# Editing a nanobody against a tetratricopeptide repeat protein

A tryptophan flanked by two aspartates marked this site on a tetratricopeptide repeat protein from the PVC group of bacteria. The binder was a nanobody, numbered here sequentially along its chain. All structures and binding effects were computed, and would need confirming by experiment.

Target sequence, possibly a single domain: MTPAELKQSALKDARPPAGLGEAALALWYLKKGDWDKSHAIAQDLHDAHGAWIHGLLHLIEGDLSNARYWFAEAGRPPVKPAQAEALWDEIATVVLA

Starting nanobody: QVQLVESGGGLVQPGGSLRLSCAASGFLLNWFRMSWVRQAPGEGFEWVSSIRGEGITEDGDSAKGRFTTSRDDAKNTLYLQMSNLQPEDTGVYYCATTGRPSPDLEGASWGQGTQVTVSS

Predicted structure:
Amino acid sequence: MTPAELKQSALKDARPPAGLGEAALALWYLKKGDWDKSHAIAQDLHDAHGAWIHGLLHLIEGDLSNARYWFAEAGRPPVKPAQAEALWDEIATVVLA
Amino acid sequence: QVQLVESGGGLVQPGGSLRLSCAASGFLLNWFRMSWVRQAPGEGFEWVSSIRGEGITEDGDSAKGRFTTSRDDAKNTLYLQMSNLQPEDTGVYYCATTGRPSPDLEGASWGQGTQVTVSS
Repeated sequence: MTPAELKQSALKDARPPAGLGEAALALWYLKKGDWDKSHAIAQDLHDAHGAWIHGLLHLIEGDLSNARYWFAEAGRPPVKPAQAEALWDEIATVVLA
Repeated sequence: QVQLVESGGGLVQPGGSLRLSCAASGFLLNWFRMSWVRQAPGEGFEWVSSIRGEGITEDGDSAKGRFTTSRDDAKNTLYLQMSNLQPEDTGVYYCATTGRPSPDLEGASWGQGTQVTVSS
């Protein structure tokens, strides 16, 4: 599954595709507009992908200090709010690779 | 901190038009379901419309055919274009959001509202 396919599924489908890993599932819910569920999944992942998604979640909700904390935990550079859409694409590319 | 500030309300004659704005700060509004809700004097809240995702809108019965919901992502602002306004549209108009894509507004963040008055 490509990042574009994951994005289109989130826009079109009522339920996530079967067989998504947890990181991809968190990205699916975030693109669906379910910040709460994406956050619940990401905070339970406890790995670098979870931390990266967690940083994106806080970037989107405007908690910039917490976003920077989680980007650092993921070993990733900080990102500005204007880059949030590009960051989702980047994370999806890595997670789905 | 999440802030929602409505503006653009005012006094208008029946059949007139208004464009309401909801300026969001402290979050990126285009990642959330954004809703317009209104309250007429002495009444409960009535859902008017919502927008989410890449521009998917849903309209309540009162909005269909007369109101258009849109947003400007660069300005982080939600809009409600109202046309053919009638006295029944009088009320305070709020924007609201949750962290969920459903129309349910439990736990929502709300603006302070903008007054729309339709009277001759």

Each round edited the working design, the best nanobody so far.

## Round 1

Asparagine went in place of Gly53, phenylalanine in place of Ile56 and leucine in place of Pro101. The first two, in CDR2, had grazed target Leu11, while the CDR3 proline lay against target Gly33 and Asp34.

The trio was expected to reduce affinity sharply. No reliable pose emerged; added bulk may have crowded the interface.

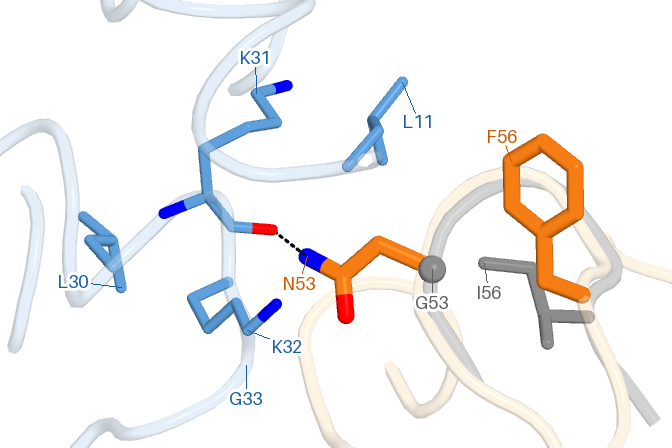
Asparagine 53 and phenylalanine 56 near target Leu11 and Lys32, with old side chains gray, new ones orange and target residues blue. The close-ups each come from a single predicted structure, whose polar contacts are dashed; some don't hold up in repeat predictions, and the text doesn't count them.

## Round 2

Isoleucine went in place of Phe32, and glycine in place of both Pro101 and Pro103. Phe32, in CDR1, had rested on target Trp35 and Ile60; of the prolines, only Pro101 made steady contact.

A large loss of affinity was expected, and the binder could not be placed confidently. Losing the aromatic ring or loosening CDR3 could each have contributed.

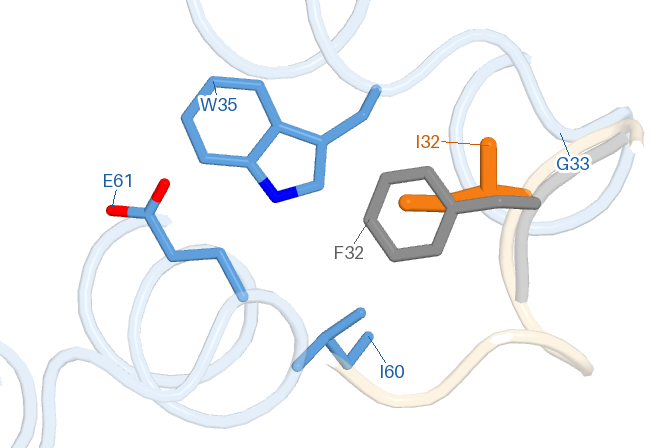
Isoleucine in place of Phe32, beside target Trp35 and Ile60.

## Round 3

Tyrosine in place of Phe32 came with glycine in place of Pro101 and aspartate in place of Glu106. The first two positions touched the target as before, while Glu106 had no steady partner.

These edits were expected to reduce affinity, and left the pose uncertain. Tyrosine's hydroxyl may have suited the nonpolar patch poorly, though its effect was not isolated.

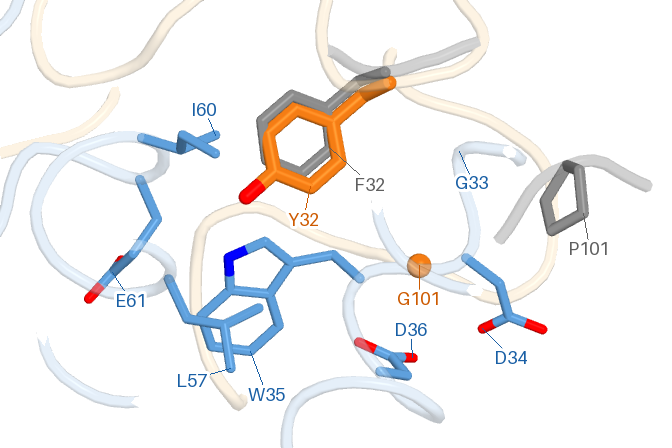
Tyrosine 32 and glycine 101, laid onto the earlier pose, near target Asp34, Trp35 and Ile60.

## Round 4

Asparagine went in place of Phe32, the partner of target Trp35 and Ile60, and glutamate in place of Gly99, which had formed backbone hydrogen bonds with target Trp35 and Asp36.

Expected affinity fell steeply, with no dependable pose. Asparagine would cover nonpolar surface poorly, and glutamate may have been repelled by the target's aspartates.

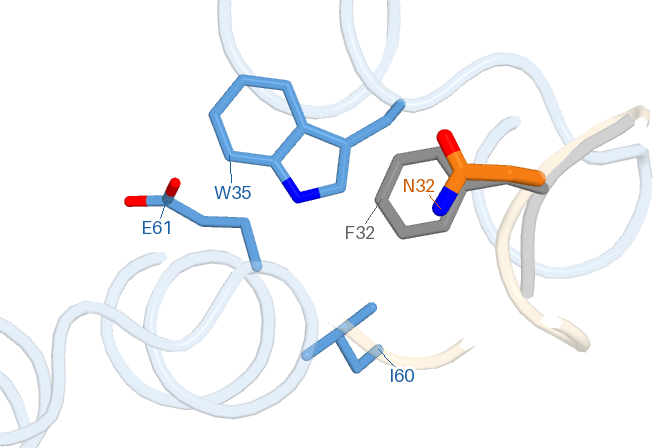
Asparagine in place of Phe32, laid onto the earlier pose, near target Trp35 and Ile60.

## Round 5

Phenylalanine went in place of Leu29, which had no steady contact, and tyrosine in place of Arg52, whose positive charge sat close to target Lys32.

The pair was expected to enhance affinity and became the working design. Phe29 still lacked a partner, but Tyr52 lay against target Lys32, plausibly exchanging repulsion for contact between a ring and the lysine's hydrocarbon stem.

The pose also shifted. Binder Gln1 reached target Gly62 and Asp63, and binder Arg33 gained a backbone hydrogen bond with target Gly33. Binder Asn30 and Asp73 left target Glu85, ending a hydrogen bond and a like-charge encounter respectively, and binder Gly99 lost its bond to target Trp35.

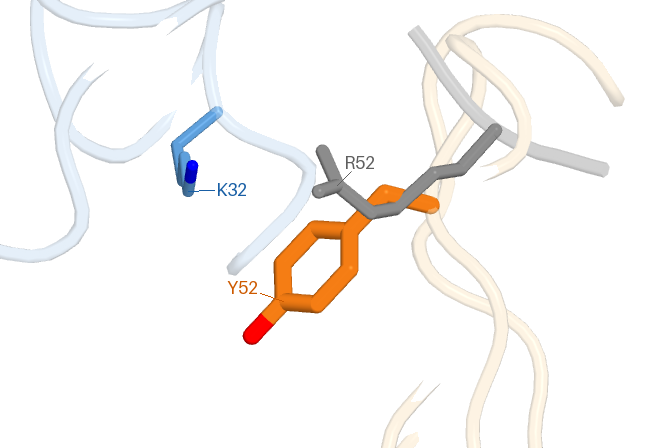
Tyrosine in place of Arg52, beside target Lys32.

## Round 6

Glycine went in place of Ala108, a CDR3 residue that had brushed target Asp36.

Removing this methyl group was expected to reduce affinity. Gly108 made no steady contact, and the pose moved. Binder Asn30, Ile56 and Arg100 gained contacts with target Glu85, Lys12 and Trp35 respectively, but Gln1 and Phe27 lost their hold on the target's Glu61 to Asp63 stretch, apparently a poor trade.

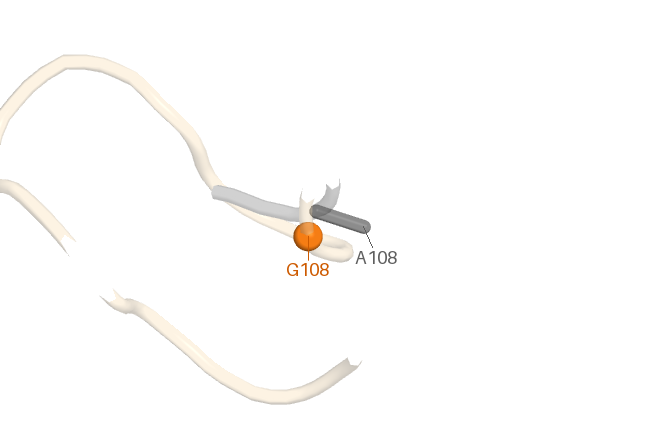
Glycine in place of Ala108, with the old binder laid onto the new pose.

## Round 7

Proline went in place of Arg33, arginine in place of Leu105 and leucine in place of Gly107. Arg33 had a backbone bond to target Gly33 and a salt bridge with target Asp34. Leu105 had no steady contact, and Gly107 skimmed target Trp35, Asp36 and Glu61.

Affinity was expected to drop greatly, and no trustworthy pose remained. Proline has neither a charge nor a backbone NH, so it may have undone both of Arg33's interactions.

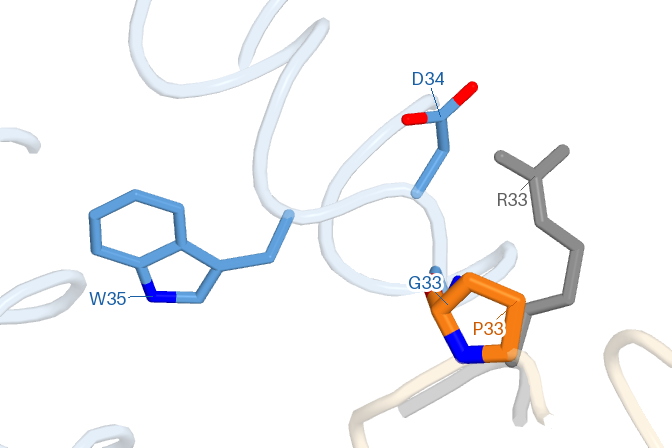
Proline in place of Arg33, near target Gly33, Asp34 and Trp35.

## Round 8

Serine went in place of Gly26, which had lightly touched target Glu61 and Gly62.

Affinity was expected to stay about the same, so the edit was not kept. Serine made the same faint contacts, suggesting room for a side chain here.

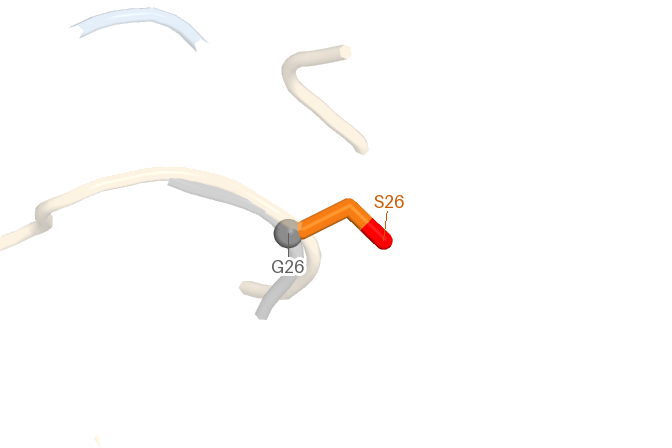
Serine in place of Gly26, with no target residue close enough to draw.

## Round 9

Histidine went in place of Gly26, isoleucine in place of Thr98 and glycine in place of Ala108. Gly26 had grazed target Glu61 and Gly62; Thr98 had hydrogen-bonded to target Asp36, which Ala108 brushed.

Together they were expected to enhance affinity, and all were carried forward. His26 kept the faint contacts, Ile98 and Gly108 only skimmed target Asp36, and binder Arg33 now also rested against target Asp34. These small differences did not explain the gain well. Glycine 108 had been unfavorable alone, so its effect may depend on its neighbors.

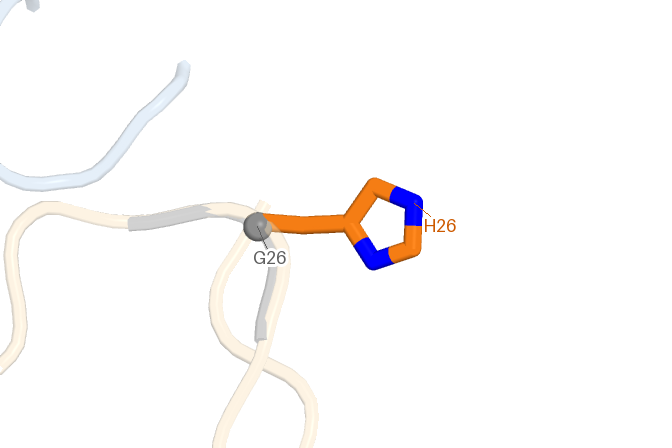
Histidine in place of Gly26, with no target residue within drawing range.

## Round 10

Serine went in place of Phe27, arginine in place of Leu28 and leucine in place of Gly108. Phe27 had leaned on target Glu61, and Gly108 had grazed target Asp36. Leu28 had nestled against target Ile60 and Pro81, with a backbone bond to Ile60.

The set was expected to reduce affinity severely. The pose became unreliable, perhaps because two hydrophobic CDR1 contacts were given up for polar side chains.

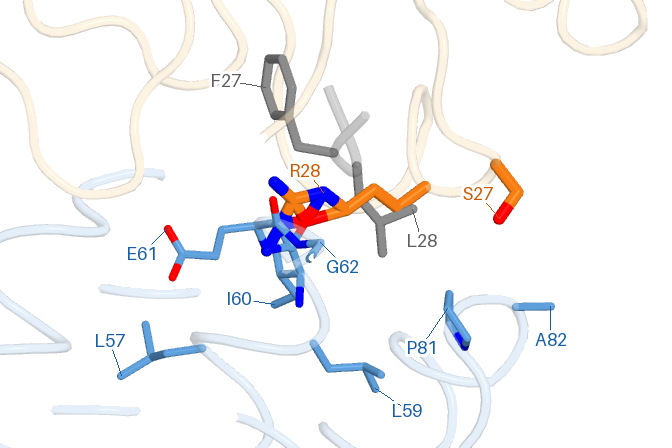
Serine 27 and arginine 28 near target Ile60, Glu61 and Pro81.

## Round 11

Leucine went in place of Arg33, which had lain against target Gly33 and Asp34, with a backbone bond to the first and a salt bridge to the second.

This single edit was expected to reduce affinity greatly. Leucine preserved the packing and the backbone bond but lost the salt bridge, pointing to the positive charge as the important feature.

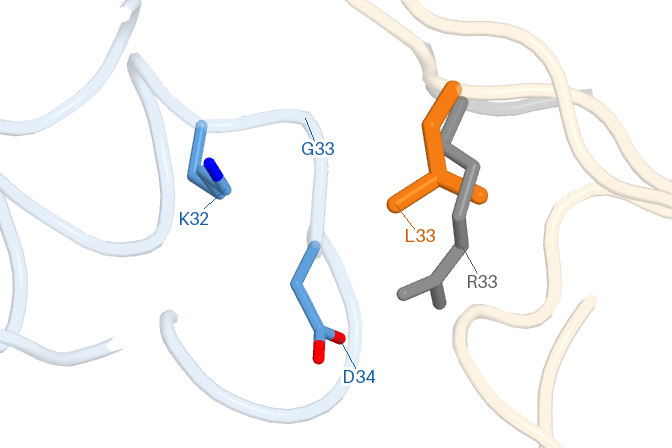
Leucine in place of Arg33, beside target Gly33 and Asp34.

## Round 12

Arginine went in place of Phe32, by then touching target Trp35, Ile60 and Glu61, and lysine in place of Ile98, which grazed target Asp36.

A steep decline in affinity was expected. Arg32 kept only target Trp35, and Lys98 formed no salt bridge with target Asp36. Nearby acidic residues apparently could not compensate for the lost hydrophobic contact.

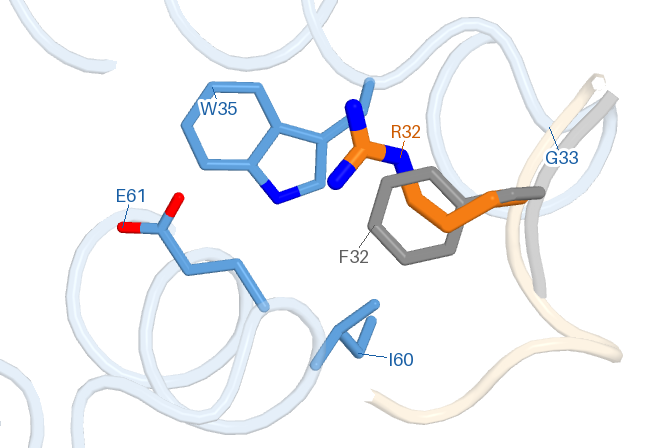
Arginine in place of Phe32, near target Trp35, Ile60 and Glu61.

## Round 13

Proline went in place of Ile98, which had made only light contact with target Asp36.

The change was expected to reduce affinity markedly, and no convincing pose was found. With so little direct contact to lose, distortion of the base of CDR3 seemed the likelier cause.

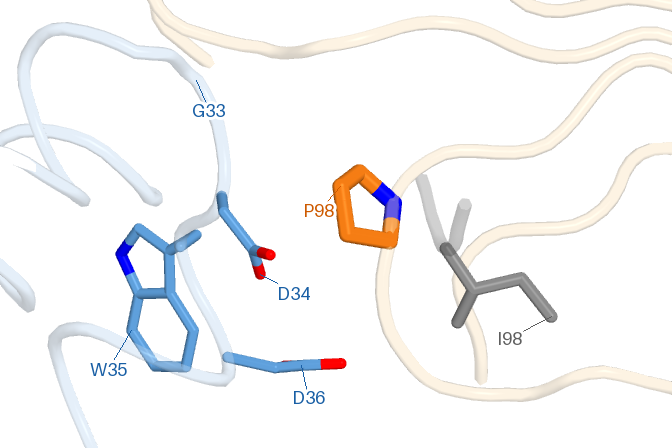
Proline in place of Ile98, near target Trp35 and Asp36.

## Round 14

Glycine went in place of Pro101, which by now had no steady contact with the target.

The edit was expected to enhance affinity and joined the working design. Glycine found no partner either, so contacts gave no explanation; a freer backbone may have let CDR3 settle. Rounds 2 and 3 had included this edit, but in an earlier pose and alongside replacements of Phe32.

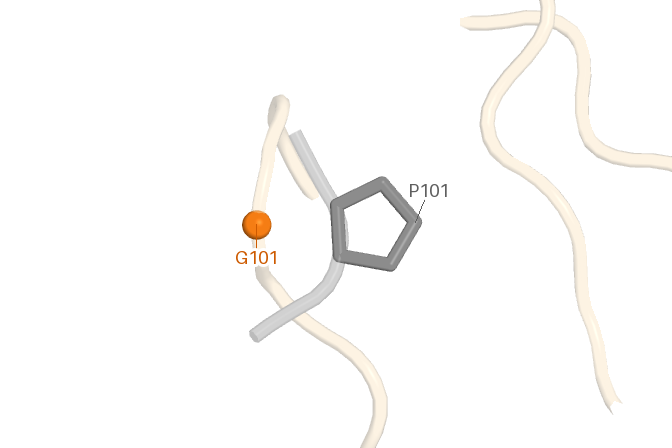
Glycine in place of Pro101, with the old binder laid onto the new pose.

## Round 15

Isoleucine went in place of Leu28, the partner of target Ile60 and Pro81, and valine in place of Tyr52, which had rested on target Lys32.

Although both new residues were hydrophobic, a large reduction in affinity was expected. The pose was uncertain. Branching next to the backbone may have spoiled the fit at 28, or valine may have been too short to reach the lysine.

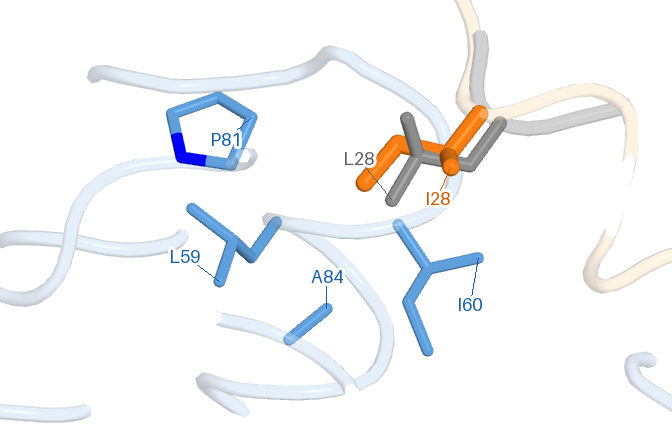
Isoleucine in place of Leu28, near target Ile60 and Pro81.

## Round 16

Valine went in place of Ile56, which brushed target Leu11, and proline in place of Gly108, whose backbone now hydrogen-bonded to target Asp36.

The two were expected to reduce affinity substantially. Neither new residue held a steady contact. Proline cannot donate a backbone hydrogen bond, a likely contributor to the loss.

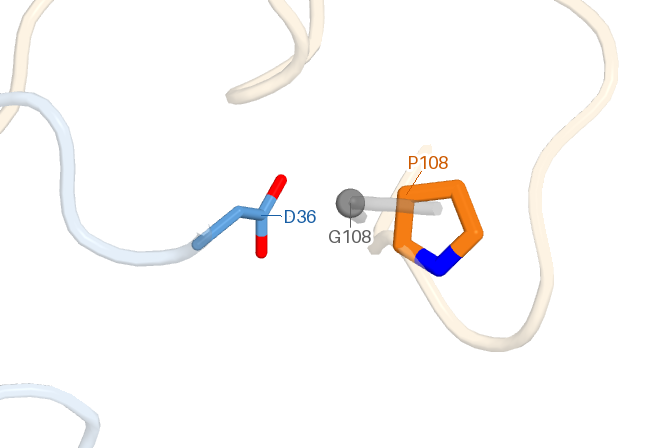
Proline in place of Gly108, near target Asp36.

## The final design

The best design came from round 14 and carried His26, Phe29, Tyr52, Ile98, Gly101 and Gly108. Its interface was confidently modelled, and its expected affinity was far above that of the starting nanobody.

Final nanobody: QVQLVESGGGLVQPGGSLRLSCAASHFLFNWFRMSWVRQAPGEGFEWVSSIYGEGITEDGDSAKGRFTTSRDDAKNTLYLQMSNLQPEDTGVYYCATIGRGSPDLEGGSWGQGTQVTVSS

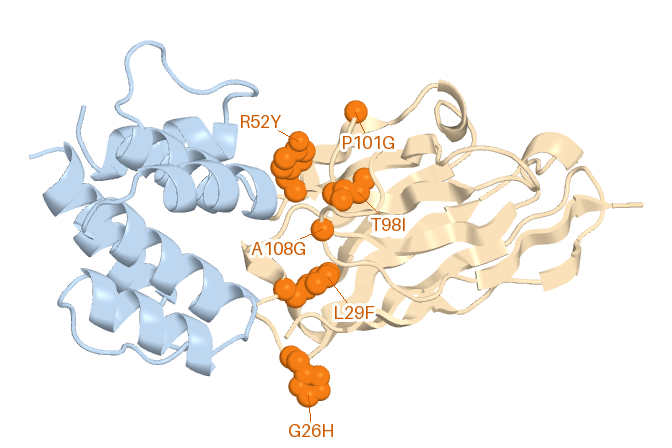
The final complex, with the target pale blue, the binder pale orange and side chains that differ from the start as orange spheres.

## What this target wants

The predictions favored a hydrophobic CDR1: Phe27 on target Glu61, Leu28 on target Ile60 and Pro81, and Phe32 on target Trp35, Ile60 and Glu61. Binder Trp31, never edited, lay among target Leu30, Lys31, Ile60, Ala84, Glu85 and Trp88.

Around this core, they favored arginine at binder position 33 to pair with target Asp34, a neutral aromatic at 52 against target Lys32, and a backbone at 108 free to bond with target Asp36. The binder's first two residues added hydrogen bonds along target Glu61 to Asp63, and glycine was preferred at 101 in the later pose.

They argued against removing the charge at 33, placing a positive charge beside target Lys32, and introducing proline at 33, 98 or 108. Every variant that replaced Phe32 or Leu28 also had lower predicted affinity, although each carried other edits.